Scientist: The target is a DUF6173 family protein from Paracoccus, possibly just one domain of it: MPAISPDKAICAEAEQAAMLYAAEEVFNHILGRVKAFQAQLPEDHELGLQLADMGAGQALHVRGMSYKNPNIIEFSGMLNGAQQVLIIQHISQLSFLLIAVPPPADQKPYRIGFGADL

The starting binder is a nanobody, numbered sequentially along its chain: QVQLQESGGGSVQAGGSLKLSCAASGRTFNIALMGWFRQAPGQDREFVATITGSGSTNYADSVKGRFTISRDNAKNTGYLQMNSLKPEDTAVYYCAAAETYSVGIPGPFDYWGQGTQVTVSS

This is the structural model for those sequences.
Amino acid sequence: MPAISPDKAICAEAEQAAMLYAAEEVFNHILGRVKAFQAQLPEDHELGLQLADMGAGQALHVRGMSYKNPNIIEFSGMLNGAQQVLIIQHISQLSFLLIAVPPPADQKPYRIGFGADL
Amino acid sequence: QVQLQESGGGSVQAGGSLKLSCAASGRTFNIALMGWFRQAPGQDREFVATITGSGSTNYADSVKGRFTISRDNAKNTGYLQMNSLKPEDTAVYYCAAAETYSVGIPGPFDYWGQGTQVTVSS
């Protein structure tokens, strides 16, 4: 077997590492968009997420996000403000809206904390 | 399916430095978050620092500016550089790892090492 050149070996290692950490990269991008979107929400609204295959008027009231490398992203929260759910998706299947939704009845709008939640 | 082993603990005089290592084995690409915790006798385990796979860090206020967490993903090893050590830093230091990294709703650490003793004399 011919030896792989040092430049090809370096490029292959970088691509392999990028593939193994792909969920983190996608998560960090989405998190930046989520932070910006939440900062611009109306005072009486909170962050919602609507998957492409959700019915009209359905939204996840987002409470948390997580990733697991290499390819998994998860969203947790309250479907239509009531039912606790976890959405689990492969990063290649992501297709969703961030939307502003009114909070559940008799609740203040929720704001996701992005800092010292550990 | 991840195992963690700490090393680098020991005794040092106040003002000194130590570097802890945490060797991970197993399915190490499953480690989204590595962290260090410490526990002094008679006290609860205390958060020290965390680092993600991409290198984003977080520190307890008590160690900011003195401790630096790092990780070498190629070697599957995390590090805690501890400078300007104080007697109050005396504790057993535990390496921890989590398969997921979460915001909004925090998750627990899935894997823990056995701990390494750090003793700082005045």

Where does it sit?

Colleague: Across a helix and the neighbouring strands. CDR1 and CDR2 meet the target's helix at Leu20 and Glu24, while CDR3 forms backbone hydrogen bonds with target Met65 and Tyr67. These structures and all effects on binding are a model's predictions, presumably sensible but never measured. Each round edits the template, meaning the best binder so far.

Scientist: The first edit is Gly107Gln, in CDR3, where the glycine has no stable contact with the target. What happens?

Colleague: The predicted effect is strongly positive, and this becomes the template. Gln107 makes a backbone hydrogen bond with target Asp117 and packs against Leu118, as does binder Phe109. Binder Ser102 also gains a hydrogen bond to target Ser66. The glutamine probably steadies CDR3 against this target loop.

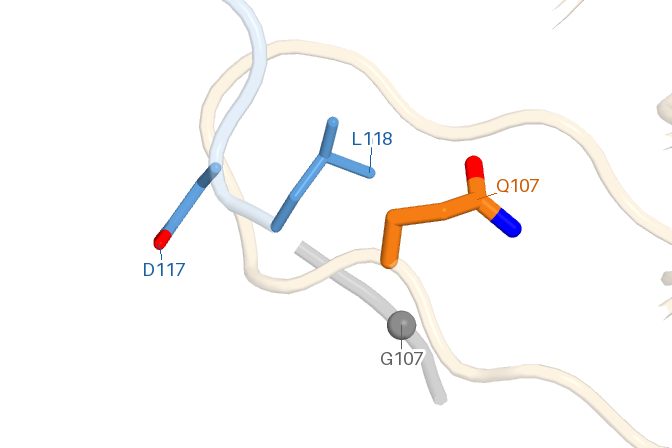
Gly107Gln beside target Asp117 and Leu118, with the old side chain gray, the new one orange and target residues blue. In every panel, a dashed line is a polar contact in that particular model; a bond that most other predictions lack is treated as absent in the text.

Scientist: Next come Ser102Asp and Gly104Val, both in CDR3. The serine bonds to target Ser66, and the glycine grazes Arg63, Gly64 and the loop around Gly113.

Colleague: Together they have a large negative predicted effect. The model cannot place the binder with confidence, so there are no contacts to interpret. Either a poorly accommodated charge or crowding by valine could be responsible.

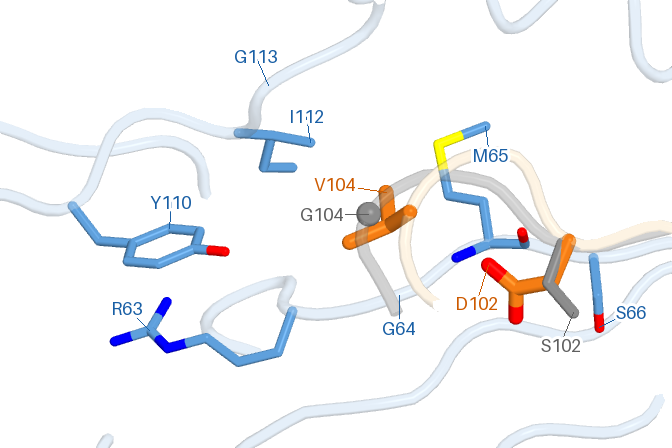
Ser102Asp and Gly104Val with target Arg63 through Ser66, Tyr110, Ile112 and Gly113.

Scientist: What about Ser102Thr alone, at that same contact with target Ser66?

Colleague: The predicted effect is neutral, and serine stays. Threonine packs against Ser66 in place of the hydrogen bond, apparently an even trade.

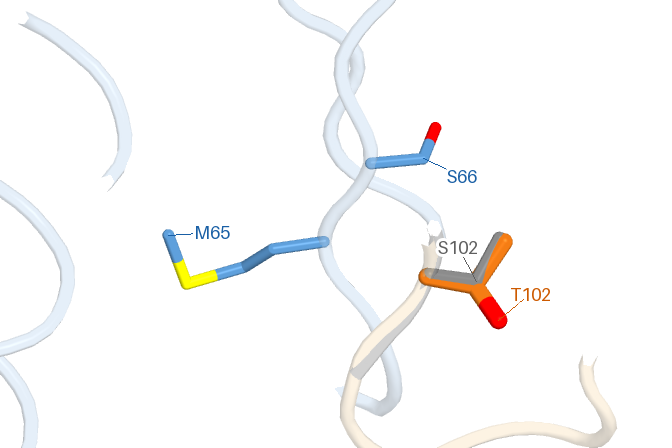
Ser102Thr near target Met65 and Ser66.

Scientist: And Tyr101Gly? This CDR3 tyrosine rests against target Phe27 and Tyr67, and pairs with Tyr67 through the backbone.

Colleague: That comes out negative in the prediction. The backbone bond survives, but the ring's packing disappears and neighbouring contacts rearrange. Backbone pairing alone seems unable to make up for the lost aromatic surface.

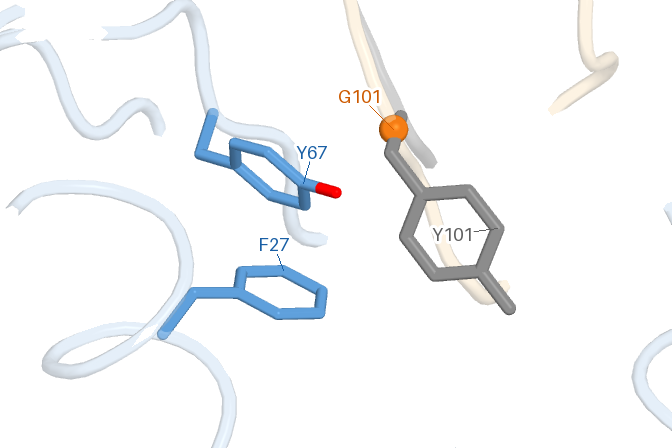
Tyr101Gly with target Phe27 and Tyr67.

Scientist: This round combines Asn30Asp in CDR1 with Gly104Phe. The asparagine lies against target Lys68, and the glycine only brushes the target around Gly64 and Gly113.

Colleague: The predicted effect is sharply negative. Asp30 forms a salt bridge with Lys68, and Phe104 packs on target Leu31, Gly64, Ile112 and Gly113. However, binder Val103 loses Leu31, and Pro106 and Gln107 lose target Asp117. The ring may push CDR3 out of place, though the two edits cannot be separated.

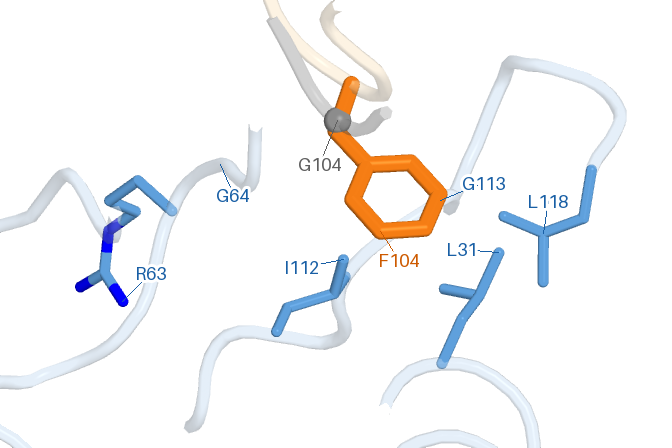
Gly104Phe among target Leu31, Arg63, Gly64, Ile112, Gly113 and Leu118.

Scientist: Now Ser54Leu in CDR2, with Ile105Val in CDR3. The serine hydrogen-bonds to target Glu24 through side chain and backbone, while the isoleucine skims the surface near Arg63 and Asp117.

Colleague: Here the predicted effect is positive, and both edits enter the template. Leu54 keeps the backbone bond and packs along target Tyr21, Glu24 and Glu25, and binder Gly53 gains a backbone bond to Glu24. Val105 remains peripheral. Leucine covering the ring and the glutamates' carbon stems is a plausible explanation, but this round does not isolate it.

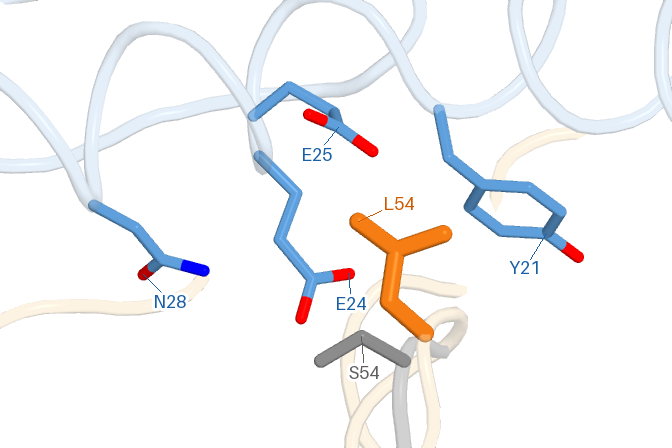
Ser54Leu with target Tyr21, Glu24, Glu25 and Asn28.

Scientist: In this template, binder Asn30 sits against target Asn69. How does Asn30Arg fare?

Colleague: It has a strongly negative predicted effect. Arginine reaches target Tyr21 and forms a salt bridge with Glu24, but binder Thr52 and Gly53 lose their bonds to that glutamate, and Leu54 leaves Tyr21. It appears to compete for partners that CDR2 already uses.

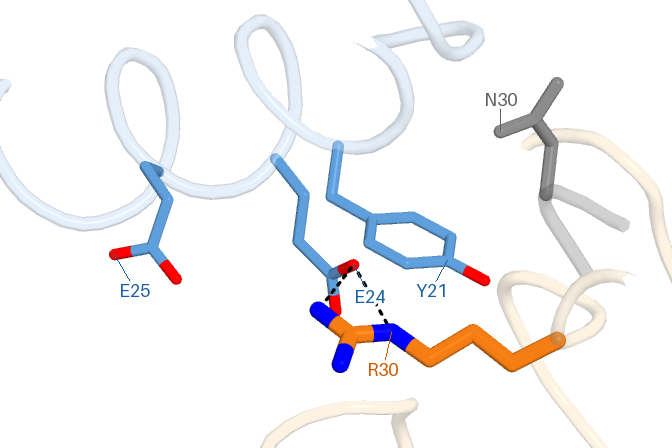
Asn30Arg with target Tyr21, Glu24 and Glu25, the old binder overlaid on the new pose.

Scientist: Then Phe29Ser, also in CDR1, where the ring currently has no consistent target contact?

Colleague: Essentially no effect is predicted, so the template stands. Serine just grazes target Leu20, suggesting that the ring contributes little to this interface.

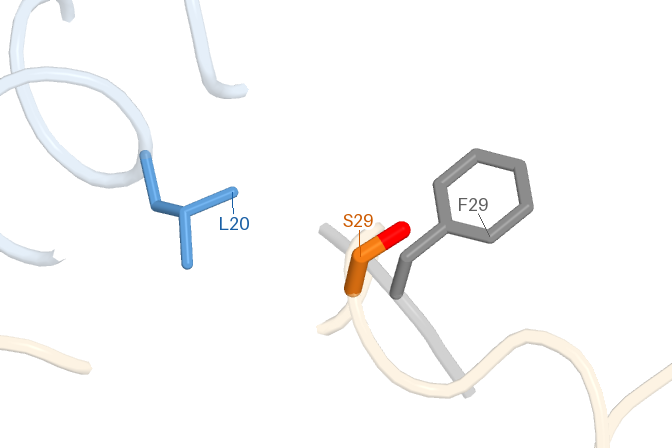
Phe29Ser near target Leu20.

Scientist: Take Gly104Glu with Pro106Phe. The glycine here has a backbone bond with target Gly113, and the proline packs against Asp117.

Colleague: For that pair, the predicted effect is very negative. Glu104 lacks the bond and hardly reaches target Ser76, while Phe106 finds no lasting contact. Replacing a glycine and a proline may well reshape the loop, and either could be to blame.

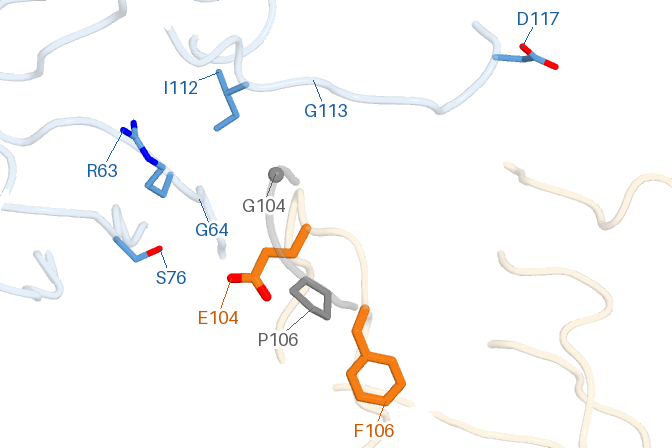
Gly104Glu and Pro106Phe with target Arg63, Gly64, Ser76, Ile112, Gly113 and Asp117.

Scientist: What does Gly53Asn do? This CDR2 glycine bonds to target Glu24 through its backbone.

Colleague: Its predicted effect is negative. Asparagine bonds to Glu24 and packs on target Tyr21, but binder Thr52 loses its Glu24 bond, Leu54 its Tyr21 packing, and framework Asn73 its Tyr21 bond. The added side chain seems to displace its neighbours.

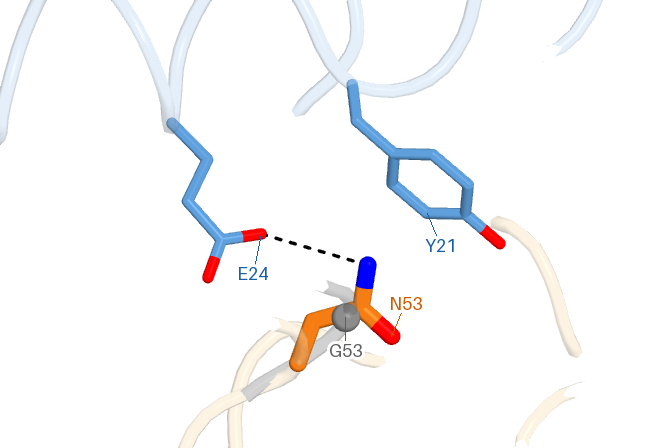
Gly53Asn with target Tyr21 and Glu24.

Scientist: Next door is Leu54Gly. The leucine covers target Tyr21, Glu24 and Glu25, and has a backbone bond to Glu24.

Colleague: A large negative effect is predicted. Only the backbone bond remains, and binder Asn73 also loses Tyr21. With no other edit present, this suggests that the leucine's side chain helps seat the binder on the helix.

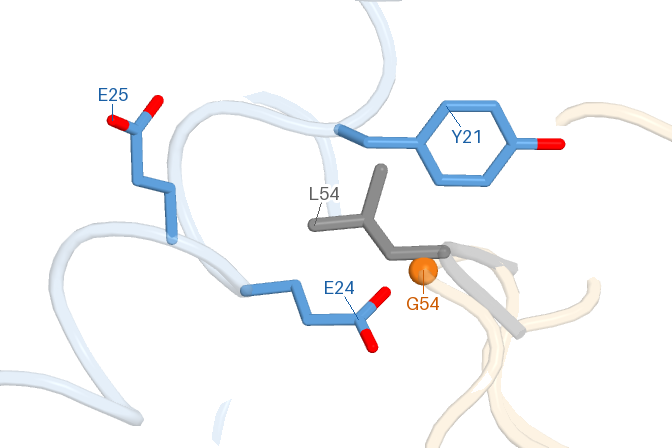
Leu54Gly with target Tyr21, Glu24 and Glu25.

Scientist: And Gly53Glu, again replacing the glycine whose backbone binds target Glu24?

Colleague: The prediction is heavily negative. Glu53 packs on target Tyr21 and bonds to Asn69, but brings its negative charge close to Glu24. Binder Ala32, Asn73 and Thr100 all lose packing contacts. Repulsion probably adds to the crowding.

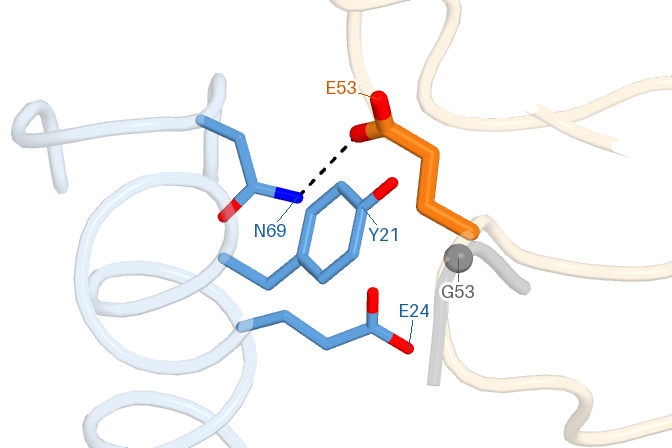
Gly53Glu with target Tyr21, Glu24 and Asn69.

Scientist: Binder Thr52, in CDR2, also hydrogen-bonds to target Glu24. What follows from Thr52Tyr?

Colleague: The predicted effect is negative by a wide margin. Tyrosine makes only glancing contact with target Glu24 and Tyr67, and binder Pro106 and Gln107 release target Asp117. The long ring presumably cannot put its hydroxyl where threonine does, and may disturb CDR3 too.

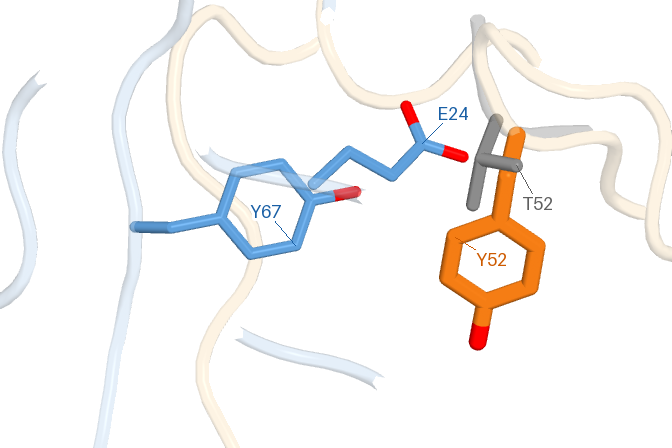
Thr52Tyr with target Glu24 and Tyr67.

Scientist: Back in CDR1 there is Asn30Gly, removing the side chain that lies against target Asn69.

Colleague: That has a positive predicted effect and is carried into the template. Gly30 makes a backbone hydrogen bond to Asn69. Without a side chain, the loop can probably approach more closely or bend into a suitable shape.

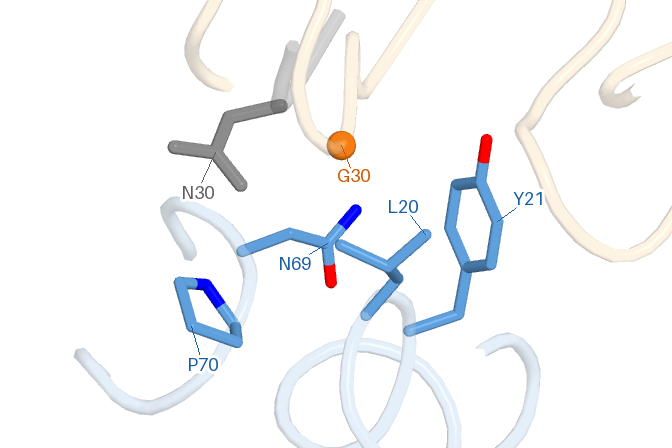
Asn30Gly with target Leu20, Tyr21, Asn69 and Pro70.

Scientist: How about Leu54Ile with Gly104Lys? The leucine packs on the target's helix at Tyr21, Glu24 and Glu25, and the glycine lightly touches the region around Arg63 and Gly113.

Colleague: Their joint predicted effect is strongly negative. Isoleucine keeps the leucine's contacts, while lysine merely brushes target Arg63, and CDR3 loses contacts with target Ser66, Lys68 and Phe114. That points toward the lysine, though neither edit appears alone.

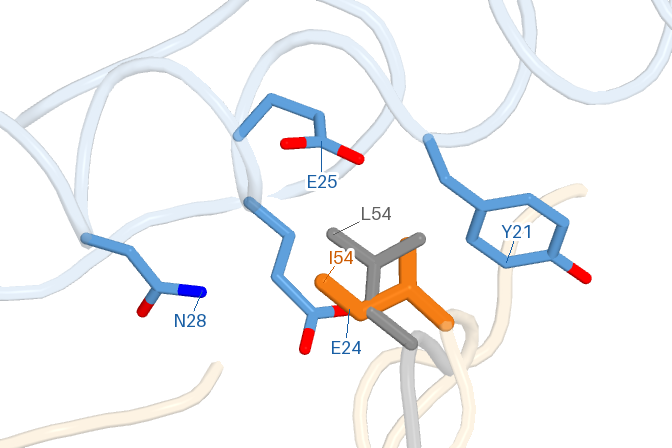
Leu54Ile with target Tyr21, Glu24, Glu25 and Asn28.

Scientist: Now Gly30Tyr with Gly53Asn. These glycines make backbone bonds to target Asn69 and Glu24, respectively.

Colleague: The effect is predicted to be very negative. Both bonds vanish, and Tyr30 finds no stable partner. Asn53 packs on target Tyr21, which binder Leu54 and Asn73 lose. Gly53Asn alone is milder on an earlier template, so the tyrosine probably adds to the cost.

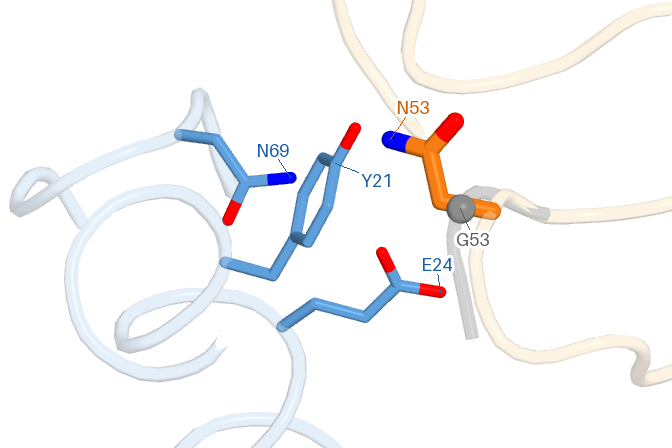
Gly53Asn with target Tyr21, Glu24 and Asn69.

Scientist: What about the shorter acid, Gly53Asp, at that backbone contact with target Glu24?

Colleague: The predicted effect is large and negative. Aspartate packs on target Tyr21 and bonds to Asn69, but sits near Glu24's like charge. Binder Gly30 loses its Asn69 bond, and Leu54 and Asn73 lose contacts with Tyr21. Both acids fare worse than asparagine, consistent with a charge penalty on top of bulk.

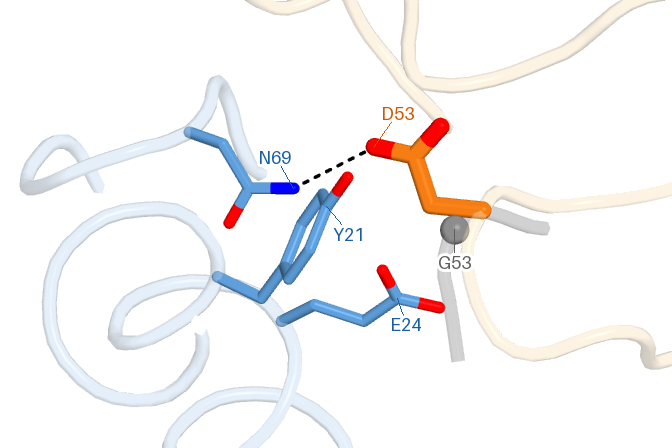
Gly53Asp with target Tyr21, Glu24 and Asn69.

Scientist: Then Phe29Ser paired with Asn58Ile in CDR2. In this template the phenylalanine packs on target Leu20, and the asparagine grazes Ala116 and Leu118.

Colleague: The predicted effect is about neutral, so neither is kept. Ser29 scarcely reaches Leu20, and Ile58 packs on Ala116. Both positions may be tolerant, or a small loss and gain may cancel.

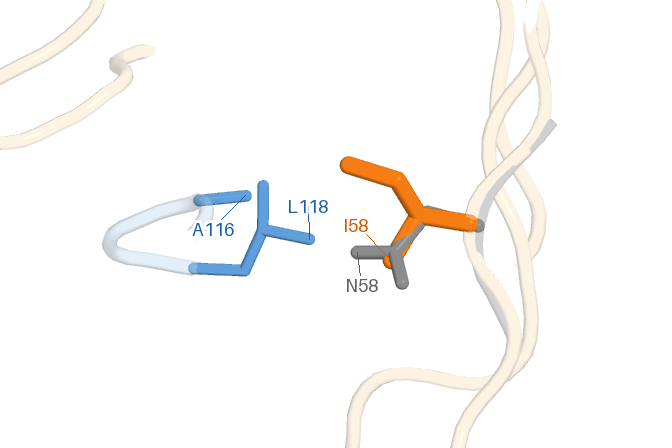
Asn58Ile with target Ala116 and Leu118.

Scientist: Which design is best overall?

Colleague: The one carrying Asn30Gly, Ser54Leu, Ile105Val and Gly107Gln. Its interface is confidently modelled, and its predicted binding is far better than the starting nanobody's: QVQLQESGGGSVQAGGSLKLSCAASGRTFGIALMGWFRQAPGQDREFVATITGLGSTNYADSVKGRFTISRDNAKNTGYLQMNSLKPEDTAVYYCAAAETYSVGVPQPFDYWGQGTQVTVSS

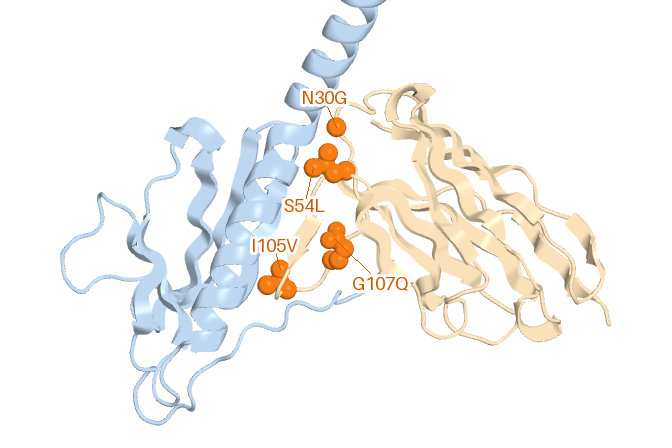
The final complex, with the target pale blue, the binder pale orange and side chains that differ from the start as orange spheres.

Scientist: So what does this target want from a binder?

Colleague: The predictions favor a CDR3 that pairs with the target's strand at Met65 and Tyr67. Along it, an aromatic residue at binder position 101 covers target Phe27 and Tyr67, serine or threonine suits 102, and Val103 fits against target Phe27, Leu31 and Phe114. Binder Glu99 supplies a salt bridge to target Lys68, while Pro106, Gln107 and Phe109 hold the target's loop at Asp117 and Leu118.

On the helix, they favor a small hydroxyl at binder position 52 and glycine at 53 to bond with target Glu24, then leucine at 54 to cover Tyr21, which binder Asn73 also contacts. Glycine at binder position 30 lets the backbone reach target Asn69. Position 29 looks less demanding.

They disfavor bulk at binder positions 30, 52 and 53, especially an acid at 53, and stripping the side chains from 54 or 101. Glycine looks safest at 104, although every replacement there comes with a second edit. Above all, they argue against adding a contact, even a salt bridge, that displaces those already in place.